A largely helical surface that mixes charged side chains with methionine and leucine poses a twofold problem for an antibody: its loops must cover the nonpolar patches closely while leaving the polar groups with partners or with access to water. The surface in this case belonged to a DUF4224 domain-containing protein, and the binder was an antibody Fv. Every complex described here was modelled, and every binding outcome was a prediction drawn from those models, not a measurement.

Target sequence: MYLTAEQLSELTGLRPNQRAAIRRWLASRGWVFTTSATGFPQVLTRYHDARMMGQIAASQEQAAEIEPNYGAFAK

Starting Fv: VH: EVQLQQSGTVLARPGASVKMSCKASGYSFKLYAIHWVKQRPGQGLEWIGTIGPLSGLTSYNQKFKGKAKLTAVTSASTAYMEVSSLTNEDSAVYYCTRGSYDKYIGLEYWGQGTSVTVSS VL: DVLMTQTPLSLPVSLGDQASISCRSSQSLLHSNGDNLLEWYLQKPGQSPKLLIYKASNRFSGVPDRFSGSGSGTDFTLKISRVEAEDLGVYYCFQKYNGFTFGGGTKLEIK

In silico complex, binder last:
Amino acid sequence: MYLTAEQLSELTGLRPNQRAAIRRWLASRGWVFTTSATGFPQVLTRYHDARMMGQIAASQEQAAEIEPNYGAFAK
Amino acid sequence: EVQLQQSGTVLARPGASVKMSCKASGYSFKLYAIHWVKQRPGQGLEWIGTIGPLSGLTSYNQKFKGKAKLTAVTSASTAYMEVSSLTNEDSAVYYCTRGSYDKYIGLEYWGQGTSVTVSS
Amino acid sequence: DVLMTQTPLSLPVSLGDQASISCRSSQSLLHSNGDNLLEWYLQKPGQSPKLLIYKASNRFSGVPDRFSGSGSGTDFTLKISRVEAEDLGVYYCFQKYNGFTFGGGTKLEIK
């Protein structure tokens, strides 16, 4: 369902408990994710794979079907 | 030291299927896409499709839908491609290649290729 | 779908010559972020393809500086300033803007 803390650590190179840093890493690169009540970033495994597959059309379809599109920052 | 080791040469009869493998080492297999590419003798490169090993999500070139099937076994760090209903047009070298973490840096690592020959 | 057309199909050269290879796409490869999603690959005889250039103009790690890529939108060029024997083979452009498409290839060979 969601990437585990270990998988997020492998993806970002950050420690699993660095939730704020992991969120900043994801947001700065335009990843779509939600945030749990405790601040943990929630990235769907299917969305992760669509990103790593490098297909713009596939990524757009995945985001529209599963999660609302979140902007990286309101800046 | 990223390596993609592909399975050996296949001699097949028309109408059969072949399943070839691409074993990855030197990186976290489940976090990177694997692409497959076809090259007929004396011809150019043709993109077949890609797989995300973590979820099993696939995307195919329309030409190869129903012809090629991509799978992955993450515990074995191995991607597979099955080509069905073989004809002479399927005689080719098939490459696996790994996508990049940075979506803008291309296909950095390539397997050595699997040669498939379909003959009657 | 995006069509990729390479010219010439064959490019005979003498060692030390400059070589220039053209790639045209049927639609713009320019992403809204300013990047052109176009790559160049070299396949030497008997070998797997190798990445040379990404984002139209960025040399991949370890690629000699005699290779340069240029262009934007639909028209792209790969130049080799002084061809060496190790540069011989088939060059492919590759788009990843909408799906994935290789060009037909350009064979760089000795006159």
């Amino acid at each position: 369902m969601y990437l585990t803390a270990e998988q997020l650590s492998e993806l970002t190179g950050l420690r699993p408990n660095q939730r704020a840093a992991i969120r900043r890493w994801l947001a700065s690169r335009g990843w779509v994710f939600t945030t749990s009540a405790t601040g943990f970033p929630q990235v769907l495994t299917r969305y992760h794979d669509a990103r790593m597959m490098g297909q713009i059309a596939a990524s757009q379809e995945q985001a529209a079907e599963i999660e609302p599109n979140y902007g990286a920052f309101a800046k | 030291e990223v390596q993609l080791q592909q399975s050996g040469t296949v001699l097949a009869r028309p109408g059969a299927s072949v399943k070839m493998s691409c074993k990855a080492s030197g990186y976290s297999f489940k976090l990177y896409a694997i692409h497959w590419v076809k090259q007929r003798p004396g011809q150019g490169l043709e993109w077949i499709g890609t797989i995300g090993p973590l979820s099993g999500l696939t995307s195919y070139n329309q030409k190869f839908k129903g012809k090629a099937k991509l799978t992955a076994v993450t515990s074995a760090s191995t991607a597979y491609m099955e080509v069905s209903s073989l004809t002479n047009e399927d005689s080719a070298v098939y490459y696996c290649t790994r996508g990049s973490y940075d979506k803008y840096i291309g296909l950095e690592y390539w397997g050595q290729g699997t040669s498939v020959t379909v003959s009657s | 779908d995006v069509l990729m057309t390479q010219t010439p199909l064959s490019l005979p050269v003498s060692l030390g010559d400059q070589a220039s290879i053209s790639c045209r796409s049927s639609q713009s490869l320019l992403h809204s972020n300013g990047d052109n999603l176009l790559e160049w690959y070299l396949q030497k005889p008997g070998q797997s393809p190798k990445l040379l250039i990404y984002k139209a103009s960025n040399r991949f790690s370890g690629v000699p500086d005699r290779f340069s890529g240029s262009g934007s939108g639909t028209d792209f060029t790969l130049k080799i300033s002084r061809v060496e024997a190790e540069d011989l083979g088939v060059y492919y452009c590759f788009q990843k803007y909408n799906g994935f498409t290789f060009g037909g290839g350009t064979k760089l060979e000795i006159k």

Binder residues are marked HC (heavy chain) or LC (light chain), and unmarked residues belong to the target. Numbering is sequential along each chain, with no antibody scheme applied. Each mutant was made from, and compared with, the best design so far, called the baseline.

HC L31G appeared to impair predicted binding. In CDR-H1, HC Leu31 had rested against Glu10 and His48. With glycine, no reliable pose emerged, which suggested that the leucine helped to seat the loop.

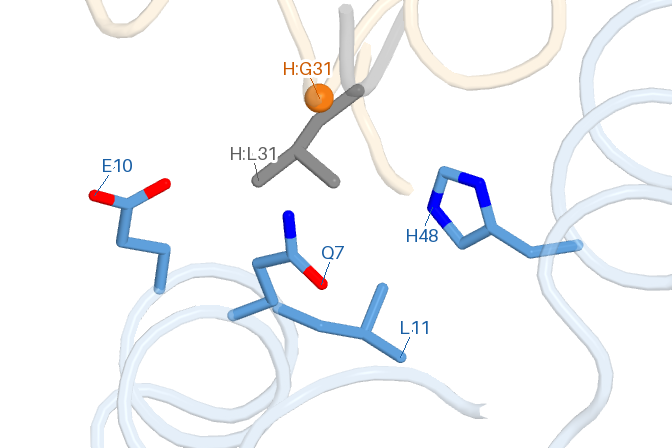
HC L31G near Gln7, Glu10, Leu11 and His48, with the old side chain gray, the new one orange and target residues blue. Throughout, dashed lines are the polar contacts of just the one model drawn; only those that persist from model to model count as bonds in the text.

With HC S55I, the binder was expected to bind much as before. In CDR-H2, HC Ser55 had touched Thr45 and Arg46 and hydrogen-bonded to Asp49 through both side chain and backbone. In a shifted pose, isoleucine replaced the hydroxyl's bond with packing on Asp49, apparently an even trade.

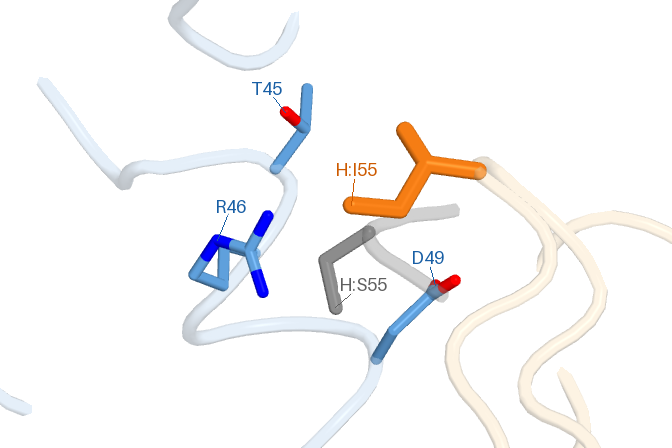
HC S55I with Thr45, Arg46 and Asp49.

The LC K96N mutant was a stronger predicted binder and became the baseline. The CDR-L3 lysine had only grazed Gly54. As the pose adjusted, asparagine hydrogen-bonded to the Gly54 backbone and, through its own backbone, to Gln55. A short, neutral amide probably suited this target loop better than a long, flexible cation.

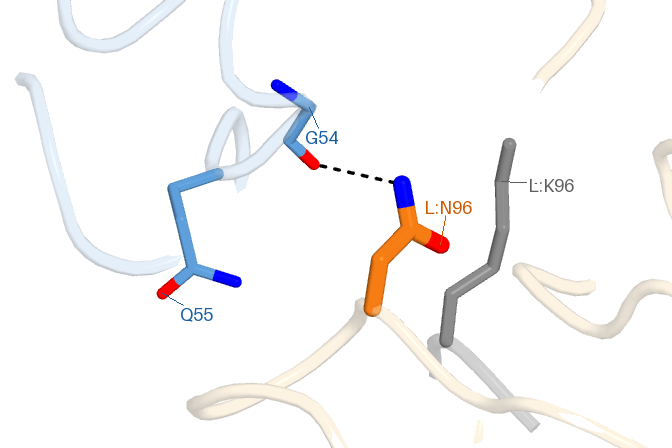
LC K96N with Gly54 and Gln55.

After HC S55W, the computed affinity was lower. No dependable pose was found to replace the serine's arrangement against Thr45, Arg46 and Asp49, perhaps because the indole was too bulky there.

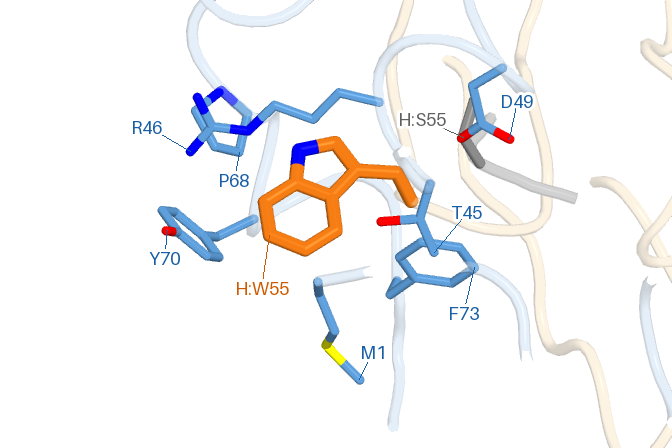
HC S55W with Met1, Thr45, Arg46, Asp49, Pro68, Tyr70 and Phe73.

Predicted binding under HC L54Y was impaired. HC Leu54 of CDR-H2 had nestled among Leu3, Gln7, Thr45 and His48. Tyrosine made a backbone hydrogen bond to Asp49 but packed only on Thr45, and the pose moved. A flat ring seemed a poor substitute for the branched leucine.

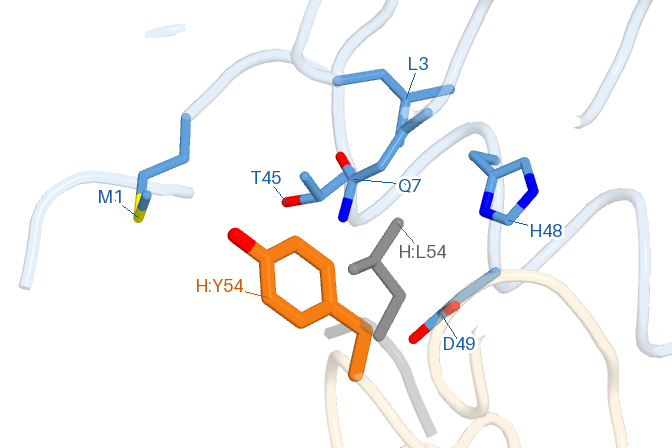
HC L54Y with Met1, Leu3, Gln7, Thr45, His48 and Asp49.

With HC A33V in place, the modelled binder roughly matched the baseline, which was retained. The CDR-H1 alanine had touched Met53, whereas valine touched Met52 in an altered pose. One methionine contact apparently stood in for the other.

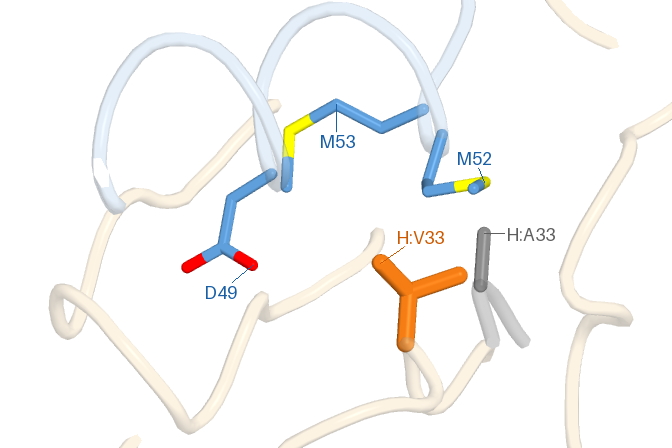
HC A33V with Asp49, Met52 and Met53.

HC S28A appeared to weaken predicted binding. The CDR-H1 serine had hydrogen-bonded to Glu10, which alanine could merely lie against. The lost bond may have mattered in this baseline, although the shifted pose also brought HC Lys103 near the like-charged Arg51.

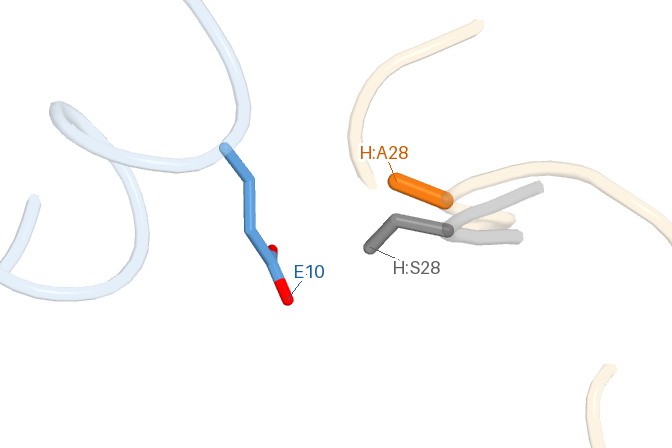
HC S28A with Glu10.

With LC F100W, the binder was predicted to hold the target less avidly. The CDR-L3 phenylalanine had packed against Met53 and Gln55, but the larger tryptophan hardly reached either. The pose changed and HC Tyr101 left Gly54, suggesting that the bigger ring could not settle in the same place.

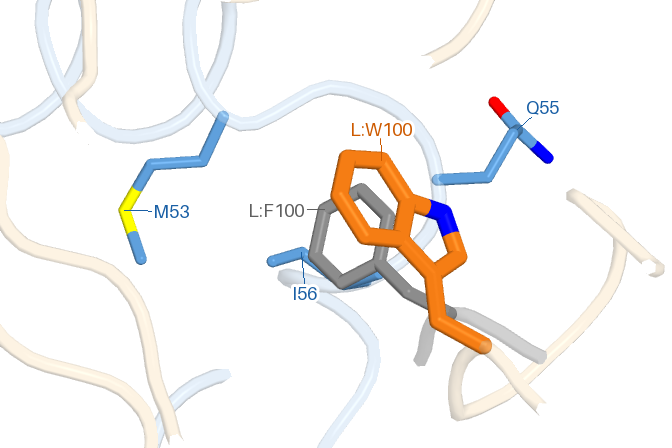
LC F100W with Met53, Gln55 and Ile56.

The HC S55L mutant was a far stronger predicted binder and took over as the baseline. Leucine gave up the serine's side-chain bond to Asp49, kept the backbone bond, and packed on Thr45, Arg46 and Asp49. In the new pose, HC Pro53 met Asp49, and HC Leu31 gained Gln7 and a backbone bond to His48, while the HC Ser28 bond to Glu10 proved dispensable. Isoleucine had touched the same target residues without benefit, so leucine's particular shape probably let the neighbouring loops seat better.

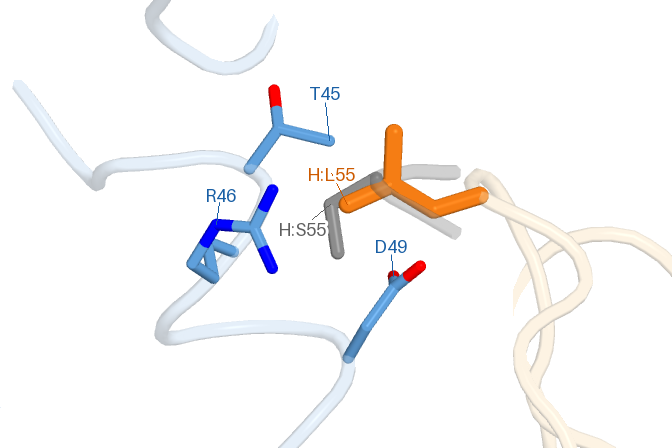
HC S55L with Thr45, Arg46 and Asp49.

After HC L55V, the computed affinity was far lower. Valine kept the leucine's partners and even added Tyr70 and a backbone bond with Asn69, but HC Leu31 lost Gln7 and His48. Valine, like isoleucine, branches next to the backbone, which may have disfavored the arrangement that leucine allowed.

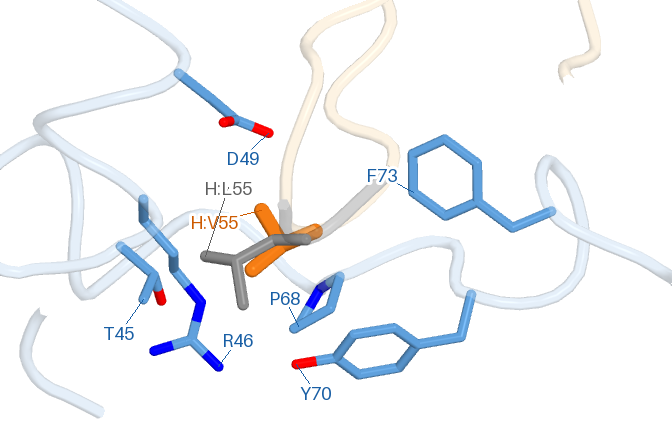
HC L55V, with the old binder laid onto the new pose, near Thr45, Arg46, Asp49, Pro68, Tyr70 and Phe73.

Predicted binding under HC K30T was severely impaired. In this baseline, HC Lys30 of CDR-H1 formed a salt bridge with Glu10. Threonine, short and uncharged, only brushed Gln7, His48 and Asp49, and HC Leu54 slipped off His48. The ion pair likely secured this edge of the interface.

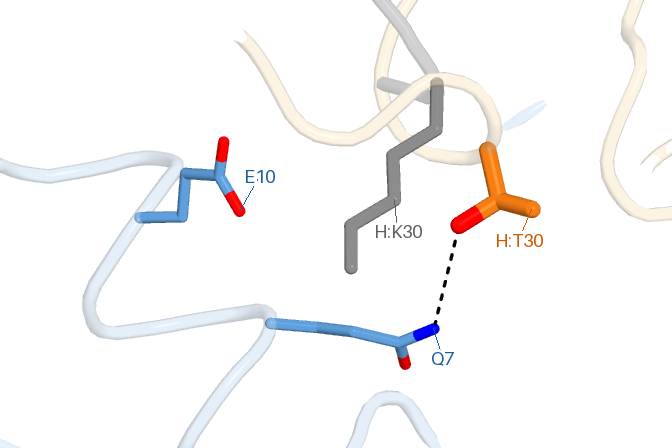
HC K30T with Gln7 and Glu10.

With HC T50S in place, the modelled binder fell far short of the baseline. Both residues packed on Met53 from CDR-H2, so the local contact did not explain the drop. Elsewhere, the Glu10 salt bridge broke and HC Leu31 lost Leu11 and His48, hinting that the threonine methyl supported the loops indirectly.

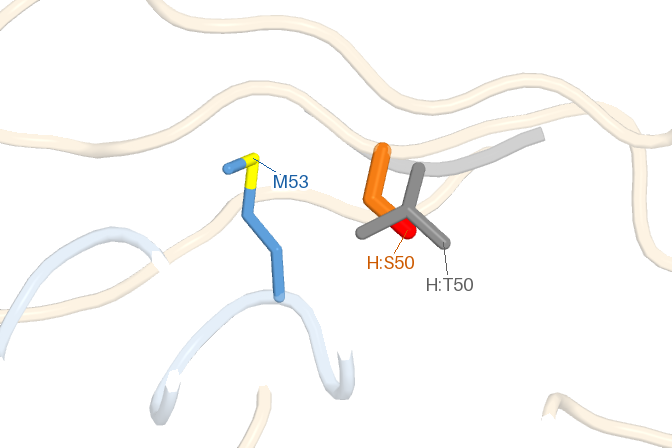
HC T50S with Met53.

HC P53E appeared to impair predicted binding greatly. The CDR-H2 proline had lain against His48, Asp49 and Met52, whereas glutamate found no lasting contact. The Glu10 salt bridge and the HC Leu54 backbone bond to Asp49 also disappeared. Loss of the rigid ring and a negative charge introduced near Asp49 could both have contributed.

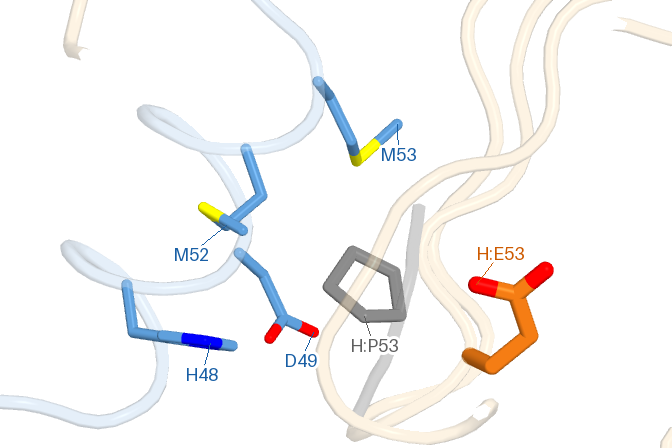
HC P53E with His48, Asp49, Met52 and Met53.

With HC L54V, the binder was expected to bind much less avidly. Valine packed on Thr45 and Asp49 and kept the backbone bond, but seemed too short to reach Gln7 and His48 as leucine had. The Glu10 salt bridge was lost too.

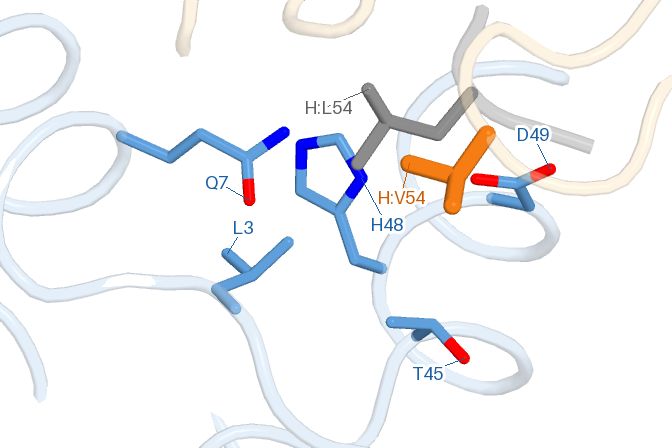
HC L54V with Leu3, Gln7, Thr45, His48 and Asp49.

The HC H35F mutant was a stronger predicted binder and was carried forward as the baseline. The histidine at the end of CDR-H1 had scarcely touched Met52 and Met53, whereas phenylalanine packed on Met53, a natural partner for a nonpolar ring. In CDR-H3, HC Asp102 gained packing on Met52 and backbone bonds to Trp31 and Arg51. Together these changes evidently outweighed the loss of the HC Leu31 backbone bond to His48.

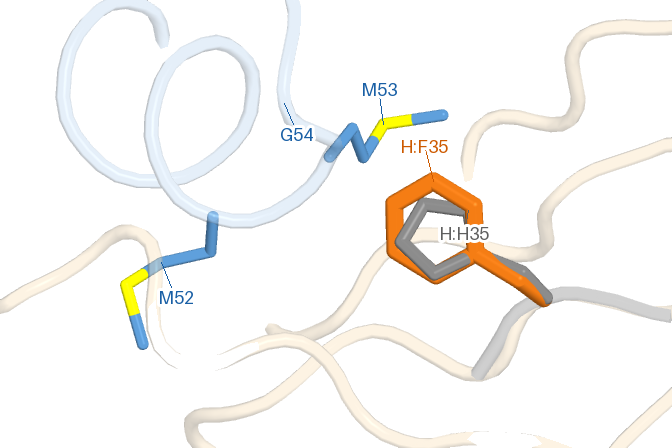
HC H35F with Met52, Met53 and Gly54.

After HC L54F, the computed affinity was much lower. Phenylalanine touched Leu3 and Thr45 but gave up the leucine's packing on Gln7 and His48 and its backbone bond to Asp49. Since this ring had no hydroxyl, the difficulty for aromatics here was more likely shape than polarity.

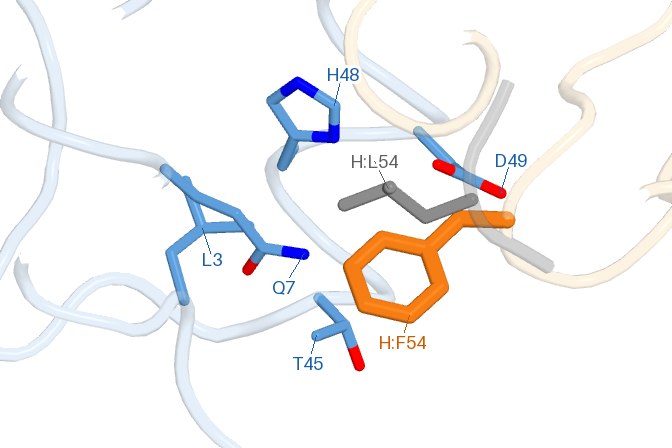
HC L54F with Leu3, Gln7, Thr45, His48 and Asp49.

Predicted binding under LC Y97W was essentially preserved, and the baseline stayed. Tyrosine and tryptophan alike only skimmed Ala57, so this CDR-L3 position probably lay too far out for ring size to matter.

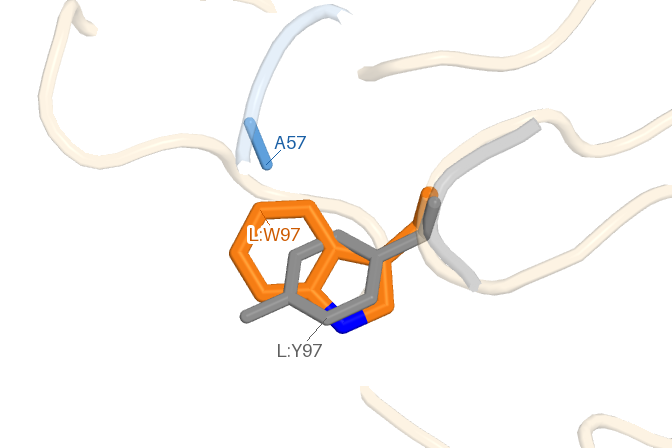
LC Y97W with Ala57.

With HC L54Y in place, now on the updated baseline, the modelled binder underperformed by a wide margin. Tyrosine reached Met1 and kept Thr45 and the Asp49 backbone bond, but again missed Gln7 and His48. The pose shifted, the Glu10 salt bridge broke, and new bonds from HC Ser28 to Glu10 did not compensate. Every replacement for HC Leu54 had lost Gln7 and His48, which pointed to that packing as its essential contribution.

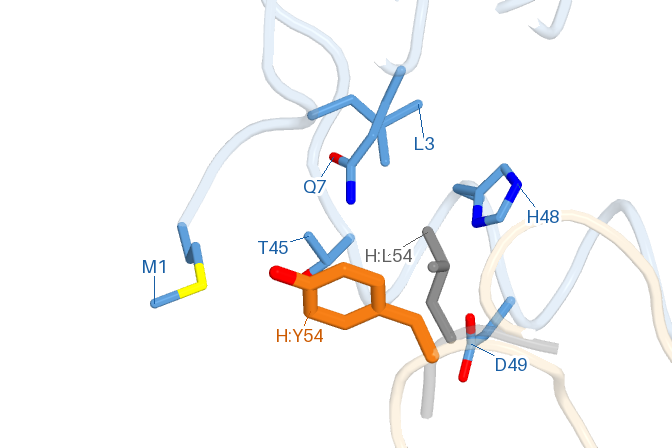
HC L54Y with Met1, Leu3, Gln7, Thr45, His48 and Asp49.

The best design carried LC K96N + HC S55L + HC H35F. It was predicted to bind far better than the starting Fv, and its interface was modelled with confidence.

Final Fv: VH: EVQLQQSGTVLARPGASVKMSCKASGYSFKLYAIFWVKQRPGQGLEWIGTIGPLLGLTSYNQKFKGKAKLTAVTSASTAYMEVSSLTNEDSAVYYCTRGSYDKYIGLEYWGQGTSVTVSS VL: DVLMTQTPLSLPVSLGDQASISCRSSQSLLHSNGDNLLEWYLQKPGQSPKLLIYKASNRFSGVPDRFSGSGSGTDFTLKISRVEAEDLGVYYCFQNYNGFTFGGGTKLEIK

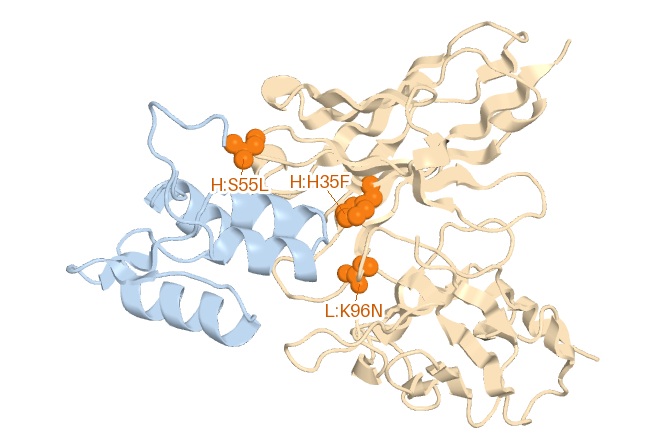
The final complex, with the target pale blue, the binder pale orange and the side chains that differ from the start as orange spheres.

The predictions favored closely fitted nonpolar side chains against the target's helices. HC Pro53, Leu54 and Leu55 covered the stretch from Thr45 to Met52, with both leucines bonding to Asp49 through their backbones, while HC Leu31 spanned Gln7, Glu10, Leu11 and His48. Met53 was best served by HC Phe35 and Thr50, with a small residue at HC 33. The favored polar partners were a long cation, HC Lys30, for Glu10 and a short amide, LC Asn96, for the Gly54 backbone, beside which LC Phe100 also packed.

The models argued against aromatic rings or valine at HC 54, tryptophan or valine at HC 55, tryptophan at LC 100, an acid in place of HC Pro53, and shorter side chains at HC 30, 31 or 50. Added bulk alone was never enough: the predictions favored shapes that left the neighbouring contacts around His48 and Glu10 in place.